# Antibody replacements against an ArnR1-like winged helix protein

A phenylalanine projects from a helix at this site, offering a binder an aromatic face among leucines, tyrosines and charged side chains. It belongs to the target, an ArnR1-like winged helix-turn-helix domain-containing protein from unclassified Nitrososphaerota. All structures and outcomes here are model predictions, and experiments might show something different.

Target sequence, possibly one domain of the protein: MVHNNATVTDTLAIILASATGKGVSDKEIMSRTHLSYNYLLRYLTVLFQNVLIEYDESTNLLTTSEKGKRLLVTCKEIRKFIH

Starting antibody Fv: VH: EVQLQESGPSLVKPSQTLSLTCSVTGDSITSGYWSWIRKFPGNKLEYMGYILTDGRAYYHPSLKSRISITRDTSKNQYYLQLNSVTTEDTATYYCARLTEPYWGQGTSVTVSS VL: DIVLTQSPATLSVTPGDSVSLSCRASQSEEIEVHWYQQKSHESPRLLIKYTSTLESGIPSRFSGSGSGTDFTLSINSVETEDFGMYFCQQLLYYLYTFGGGTKLEIK

Predicted structure:
Amino acid sequence: MVHNNATVTDTLAIILASATGKGVSDKEIMSRTHLSYNYLLRYLTVLFQNVLIEYDESTNLLTTSEKGKRLLVTCKEIRKFIH
Amino acid sequence: EVQLQESGPSLVKPSQTLSLTCSVTGDSITSGYWSWIRKFPGNKLEYMGYILTDGRAYYHPSLKSRISITRDTSKNQYYLQLNSVTTEDTATYYCARLTEPYWGQGTSVTVSS
Amino acid sequence: DIVLTQSPATLSVTPGDSVSLSCRASQSEEIEVHWYQQKSHESPRLLIKYTSTLESGIPSRFSGSGSGTDFTLSINSVETEDFGMYFCQQLLYYLYTFGGGTKLEIK
Repeated sequence: MVHNNATVTDTLAIILASATGKGVSDKEIMSRTHLSYNYLLRYLTVLFQNVLIEYDESTNLLTTSEKGKRLLVTCKEIRKFIH
Repeated sequence: EVQLQESGPSLVKPSQTLSLTCSVTGDSITSGYWSWIRKFPGNKLEYMGYILTDGRAYYHPSLKSRISITRDTSKNQYYLQLNSVTTEDTATYYCARLTEPYWGQGTSVTVSS
Repeated sequence: DIVLTQSPATLSVTPGDSVSLSCRASQSEEIEVHWYQQKSHESPRLLIKYTSTLESGIPSRFSGSGSGTDFTLSINSVETEDFGMYFCQQLLYYLYTFGGGTKLEIK
């Protein structure tokens, strides 16, 4: 996978899609994205700052916000047009 | 433009509960994260906690046993309750949007007999 | 938890001097910091976001740098309106904490 804006967008989409519903642990996101923990923390900080992902301290699960779900839908639609 | 305004008592007696209200205009409290921050007389700042878009709250561990942050989405307000106050809770209290911060003006609270 | 130590506690300068304020984190996790200015009887004002990004409307004499555990706010040619308190604030996705502050005062 090449490192460019499309690669970053794909990683953001994987994180947001993984955390829909009841949510997922950071370990599960690392497995799906192949990110190191430190690199995941960078993505999570940016996502949290933009109100795209939330953290539930009682369950230690990450959950995609409603704004994050809307962004994920938009990203999927744009990807269809690129082909 | 987002504006935040704190309201509540300026004097609270030890062992009582401090209750503050933050009124938000220019943004919906369900579309962001909203915090309470305080500044002690020595100019130290402390994040007390914040409320998420779905109403769940995060609390600073040192306050977790006596703090509550709640909201009323129909009034676009969120609230701080701090139980069992002591003189060490004397501070200026701010409400602020947690991300891309807008700050209220602050309200001075003194805890004294 | 991460403790942010700001130094010096007080920095006395003459307008026109260039200065650097230090913020040091107790752990080397992947954190970013915001920098705030607070003048007497005012709310904090965001200057620098994400370690090095200048907030809109903030003069370009302010800049931020750093990584790991060491972060710096630089003010090139201090102006009289720059005197006041400066705070760093760590970002580690859901964790927020402030440094102890640096007071910038006129010599």

Binder residues are marked VH or VL and numbered sequentially along each chain; unmarked residues are the target's. At the start, VH Tyr33, VH Tyr50, VL Tyr94 and VL Tyr96 gather around target Phe48, while VH CDR2 faces the acidic Glu54 and Asp56.

## 1. VH Tyr33 and VL Tyr50

With methionine in place of VH Tyr33 and asparagine in place of VL Tyr50, predicted binding is far weaker than at the start. VH Tyr33 lies against Phe48, Val51 and Glu54 and hydrogen-bonds to the Ile53 backbone, while VL Tyr50 rests on Gln49. Methionine cannot supply that hydroxyl, but the mutant has no reliable pose, and either replacement could be responsible. The starting design stays.

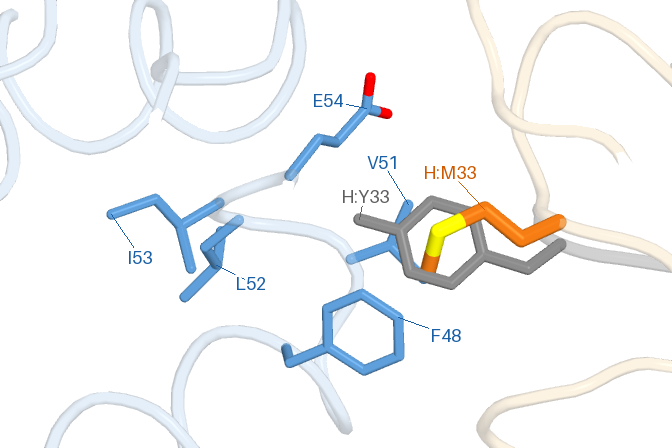
Methionine (orange) in place of VH Tyr33 (gray), overlaid on the earlier pose, with target Phe48, Val51, Ile53 and Glu54 in blue. The close-ups each come from a single predicted structure, whose polar contacts are dashed; some don't hold up in repeat predictions, and the text doesn't count them.

## 2. VH Tyr50

Asparagine in place of VH Tyr50 underperforms badly in silico and is dropped. The tyrosine sits against Phe48, and without it the binder cannot be placed with confidence. A short polar amide is probably a poor substitute for a ring against this hydrophobic face.

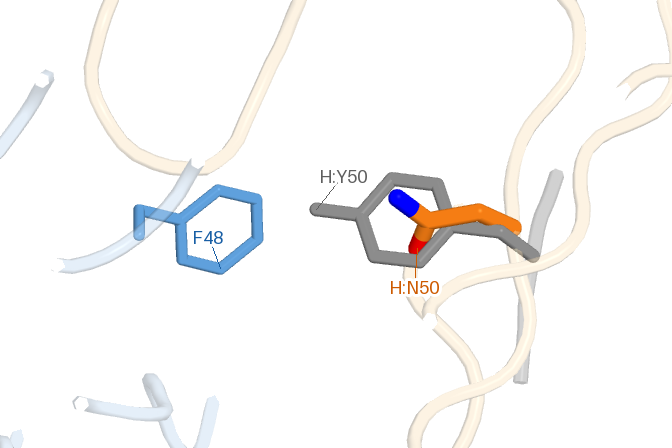
Asparagine in place of VH Tyr50, beside target Phe48.

## 3. VL Tyr96

Isoleucine in place of VL Tyr96 makes predicted binding much weaker. The tyrosine touches Phe48 and hydrogen-bonds to Gln49; the mutant yields no dependable pose. Hydrophobicity alone seems insufficient, since isoleucine keeps that property but lacks the flat ring and hydroxyl. The tyrosine stays.

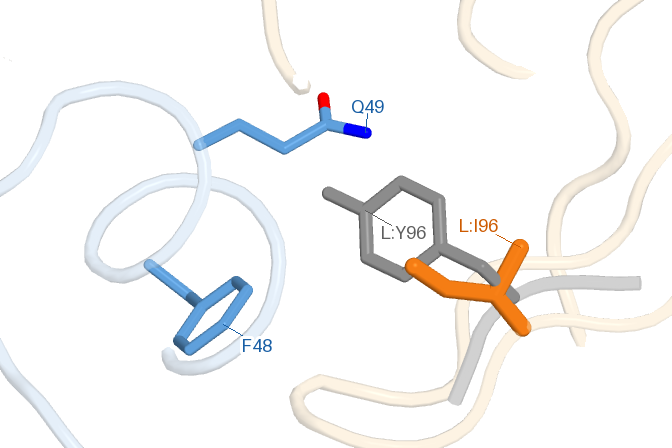
Isoleucine in place of VL Tyr96, with target Phe48 and Gln49.

## 4. VL Tyr93 and VL Leu95

The mutant with proline in place of VL Tyr93 and arginine in place of VL Leu95 greatly outperforms the starting design in silico. The tyrosine spans Leu41, Leu44, Thr45, Tyr55 and Leu62, with a backbone hydrogen bond to Thr45, whereas proline settles on Phe48. The leucine has no steady partner, but arginine forms a salt bridge with Asp26 and a hydrogen bond to Tyr37.

The pose also shifts. VH Tyr50 leaves Phe48 and hydrogen-bonds to the Tyr55 backbone, and VH Thr53 trades its bond to Glu54 for contact with Val51. A new charge pair and a stiffer loop may both help, though their contributions cannot be separated. This becomes the best design so far.

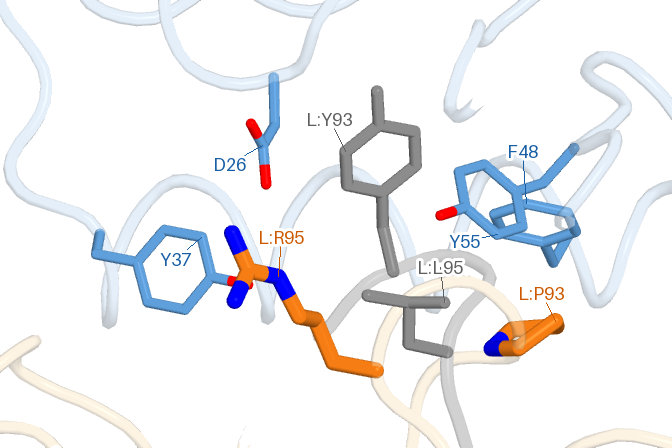
Proline in place of VL Tyr93 and arginine in place of VL Leu95, with the old binder overlaid on the new pose beside target Asp26, Tyr37, Phe48 and Tyr55.

## 5. VL Glu32

Predicted binding is far weaker with aspartate in place of VL Glu32. Glutamate forms a salt bridge with Arg42, and the mutant has no trustworthy pose to compare. Aspartate keeps the charge but is one carbon shorter, which may matter in this particular design. Glutamate is retained.

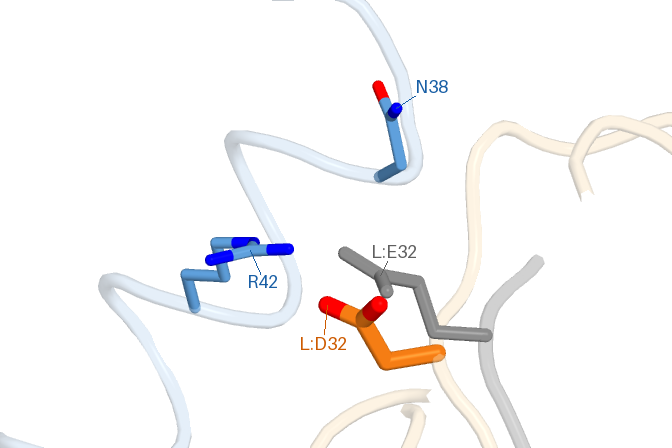
Aspartate in place of VL Glu32, overlaid on the earlier pose near target Asn38 and Arg42.

## 6. VH Thr53 and VH Glu100

Serine in place of VH Thr53, together with leucine in place of VH Glu100, leaves predicted binding about the same. Serine lacks threonine's methyl group and only grazes Val51, while VH position 100 just brushes Gln49 with either side chain. VH Leu98 gains contact with Phe48, perhaps offsetting the small loss. Neither replacement is kept.

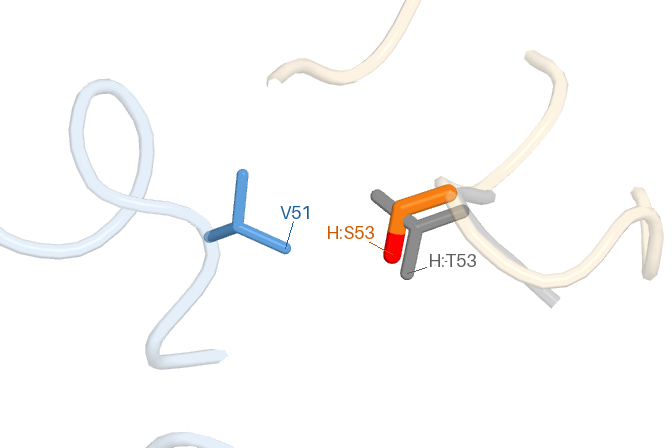
Serine in place of VH Thr53, next to target Val51.

## 7. VL Leu92

Asparagine in place of VL Leu92 outperforms the best design so far in silico and is carried forward. Leucine contacts Leu41, Leu44 and Phe48. Asparagine keeps Leu41 and adds a hydrogen bond to Tyr37, although VL Glu30 loses a backbone hydrogen bond with Asn38. An amide plausibly suits this border between the hydrophobic patch and a polar partner.

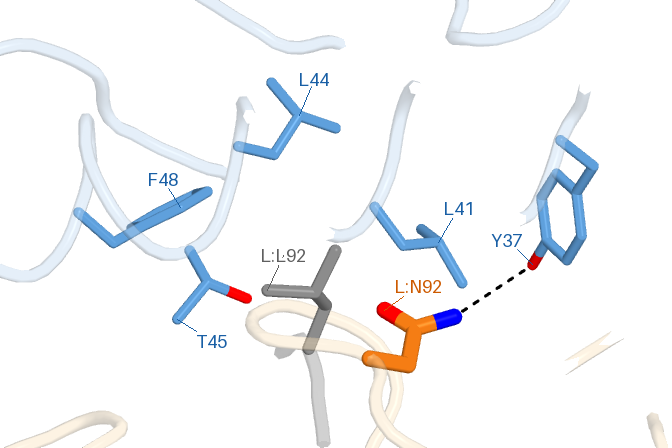
Asparagine in place of VL Leu92, among target Tyr37, Leu41, Leu44 and Phe48.

## 8. VH Glu100 and VL Leu91

With glutamine in place of VH Glu100 and isoleucine in place of VL Leu91, predicted binding hardly changes. VH position 100 still skims Gln49, and VL position 91 remains in faint contact with Leu41 and Thr45 while losing its glancing touch on Arg42. Both appear too loosely engaged to matter much, and the mutant is set aside.

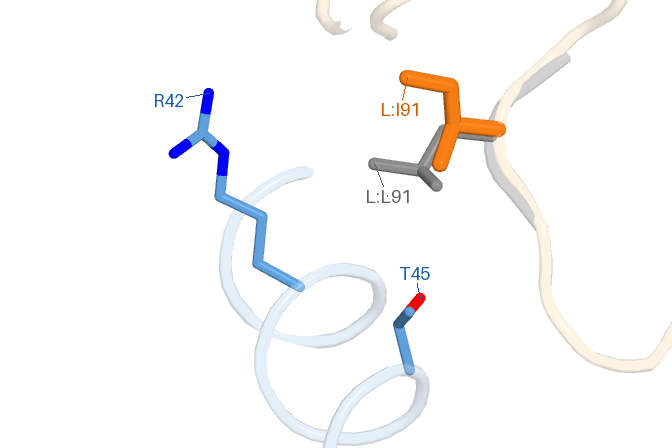
Isoleucine in place of VL Leu91, near target Arg42 and Thr45.

## 9. VH Leu52 and VL Tyr50

Valine in place of VH Leu52 and serine in place of VL Tyr50 give stronger predicted binding, and both are adopted. Valine lies against Glu54 as leucine does, while serine gives up the tyrosine's contact with Arg42. Elsewhere, VH Tyr33 gains Glu54 and VL Tyr94 loses Leu62. The smaller valine may let VH settle against the target strand, but this pair does not isolate its effect.

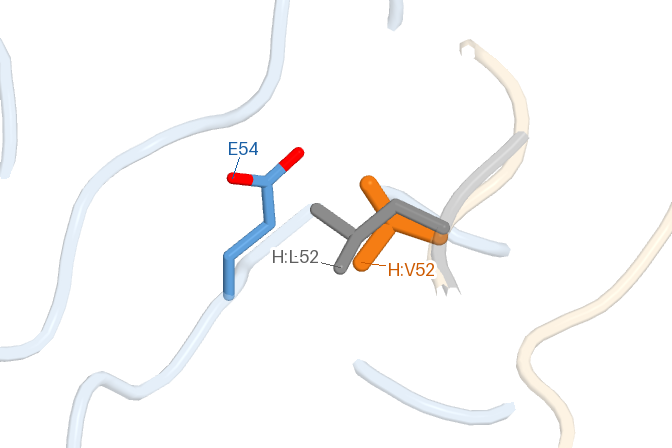
Valine in place of VH Leu52, beside target Glu54.

## 10. VH Thr99 and VL Leu91

A mutant with valine in place of VH Thr99 and asparagine in place of VL Leu91 roughly matches the best design so far in silico. Valine resembles threonine in shape and keeps its contacts with Phe48 and Gln49, suggesting the hydroxyl is dispensable. VL position 91 stays marginal, and VH Tyr33 loses Glu54 at no evident cost. The pair is not adopted.

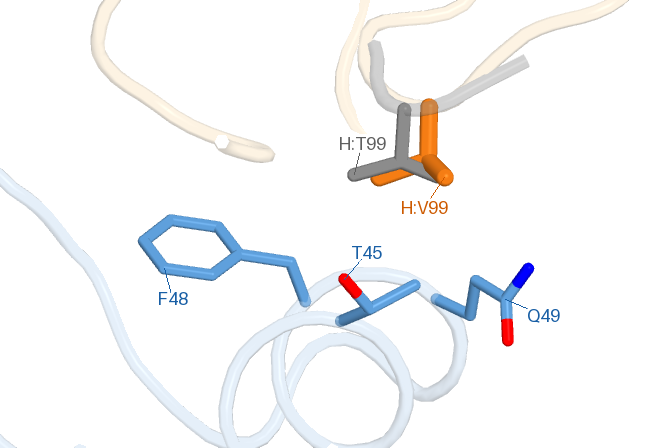
Valine in place of VH Thr99, with target Thr45, Phe48 and Gln49.

## 11. VH Thr99 and VL Ser50

Pairing valine in place of VH Thr99 with tyrosine in place of VL Ser50 leaves predicted binding essentially level, so neither is kept. Valine again meets Phe48 and Gln49, the restored tyrosine regains Arg42, and VH Tyr33 loses Glu54. This tolerance at VL position 50 hints that VH Val52 accounts for the gain in mutant 9, though the accompanying replacement leaves some doubt.

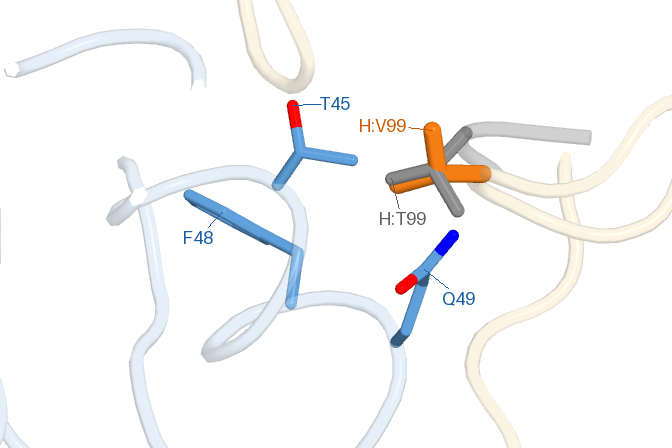
Target Thr45, Phe48 and Gln49 around valine in place of VH Thr99.

## 12. VH Val52

Tyrosine in place of VH Val52 underperforms by a wide margin in silico. It keeps the contact with Glu54 and adds both packing and a backbone hydrogen bond at Tyr55. However, VH Tyr50 loses its own bond to that backbone, VH Tyr58 loses its bond to Glu54, and VH Asp54 comes close to the like-charged Glu54. The bulky ring probably disrupts its neighbours by more than the new contacts repay. Valine stays.

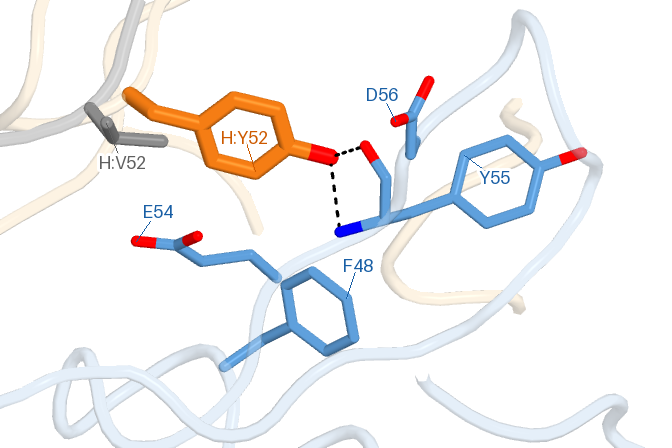
Tyrosine in place of VH Val52, with target Phe48, Glu54, Tyr55 and Asp56.

## 13. VL Tyr94

With glutamine in place of VL Tyr94, predicted binding is much weaker, and the tyrosine is retained. Its ring nestles among Leu41, Leu44, Phe48 and Tyr55, and it hydrogen-bonds to Asp26. The mutant's pose is uncertain. Glutamine can donate a hydrogen bond but probably cannot fill this hydrophobic hollow.

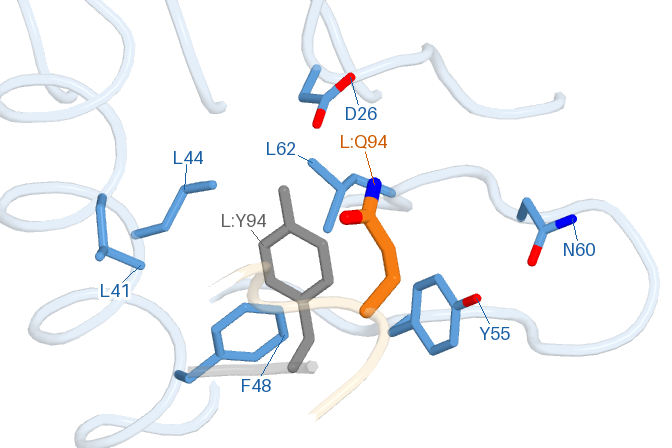
Glutamine in place of VL Tyr94, among target Asp26, Leu41, Leu44, Phe48 and Tyr55.

## 14. VL Glu32 and VL Pro93

The combination of tyrosine in place of VL Glu32 and serine in place of VL Pro93 underperforms in silico and is discarded. Tyrosine forfeits the Arg42 salt bridge and finds no stable partner. Serine keeps Leu44 and Thr45 but exchanges Phe48 for Leu41, while VH Asp54 approaches the acidic Glu54 and Glu66. Lost charge pairing, a looser loop and repulsion could each contribute.

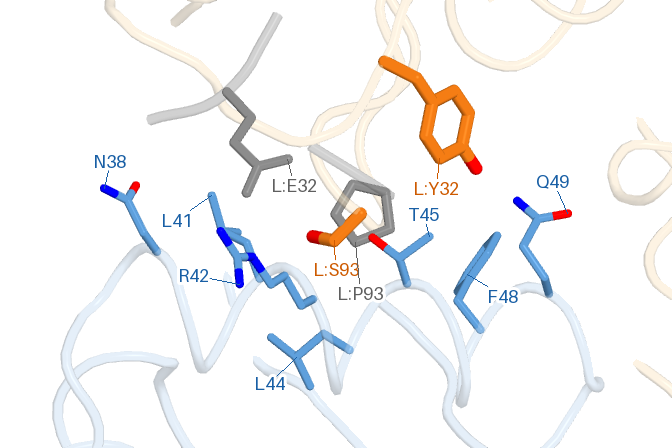
Serine in place of VL Pro93 and tyrosine in place of VL Glu32, with target Leu41, Arg42, Leu44, Thr45 and Phe48.

## 15. VL Glu32

Aspartate in place of VL Glu32 now leaves predicted binding about unchanged, and glutamate stays. The shorter acid preserves the Arg42 salt bridge, although VH Tyr33 loses Glu54. The contrast with mutant 5 suggests that tolerance depends on the replacements adopted in between, but the contacts do not show how.

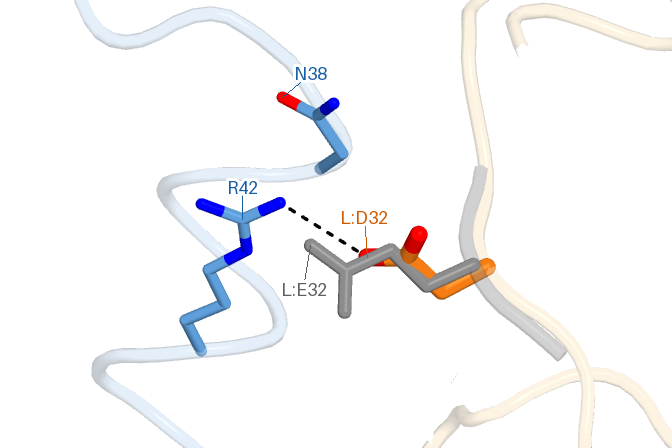
Aspartate in place of VL Glu32, near target Asn38 and Arg42.

## The resulting design and what the target favors

Mutant 9 is the best overall, with a confidently modelled interface and far stronger predicted binding than the start. It carries VH Val52, VL Ser50, VL Asn92, VL Pro93 and VL Arg95.

Final sequence: VH: EVQLQESGPSLVKPSQTLSLTCSVTGDSITSGYWSWIRKFPGNKLEYMGYIVTDGRAYYHPSLKSRISITRDTSKNQYYLQLNSVTTEDTATYYCARLTEPYWGQGTSVTVSS VL: DIVLTQSPATLSVTPGDSVSLSCRASQSEEIEVHWYQQKSHESPRLLIKSTSTLESGIPSRFSGSGSGTDFTLSINSVETEDFGMYFCQQLNPYRYTFGGGTKLEIK

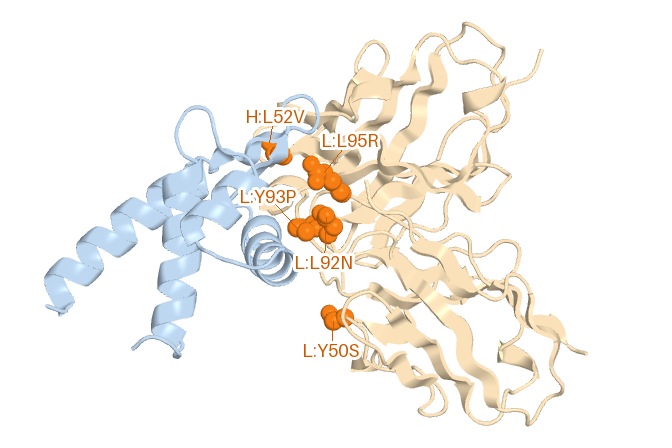
The final complex, with the target pale blue, the binder pale orange and side chains that differ from the start as orange spheres.

The predictions favor covering Phe48 and its hydrophobic neighbours with rings that also make hydrogen bonds. VL Tyr94 does this while bonding to Asp26, and VH Tyr33 while bonding to the Ile53 backbone. VL Pro93, VH Leu98 and threonine or valine at VH position 99 complete the cover. VH Tyr50 and VL Tyr96 are worth preserving, although both are tested only before the pose shifts.

Around that patch, the models favor matched polar partners: VL Asn92 for Tyr37, an acid at VL position 32 for Arg42, and VL Arg95 for Asp26. In the final design, that arginine also hydrogen-bonds to Tyr55 and Asn60. Glutamate is the safer acid, because aspartate is tolerated in only one of two settings. VH position 52 suits a compact side chain against Glu54, while VH position 100 and VL positions 50 and 91 appear permissive in the shifted pose.

The predictions argue against removing the central tyrosine rings, crowding VH position 52, or pushing VH Asp54 toward the target's acidic residues.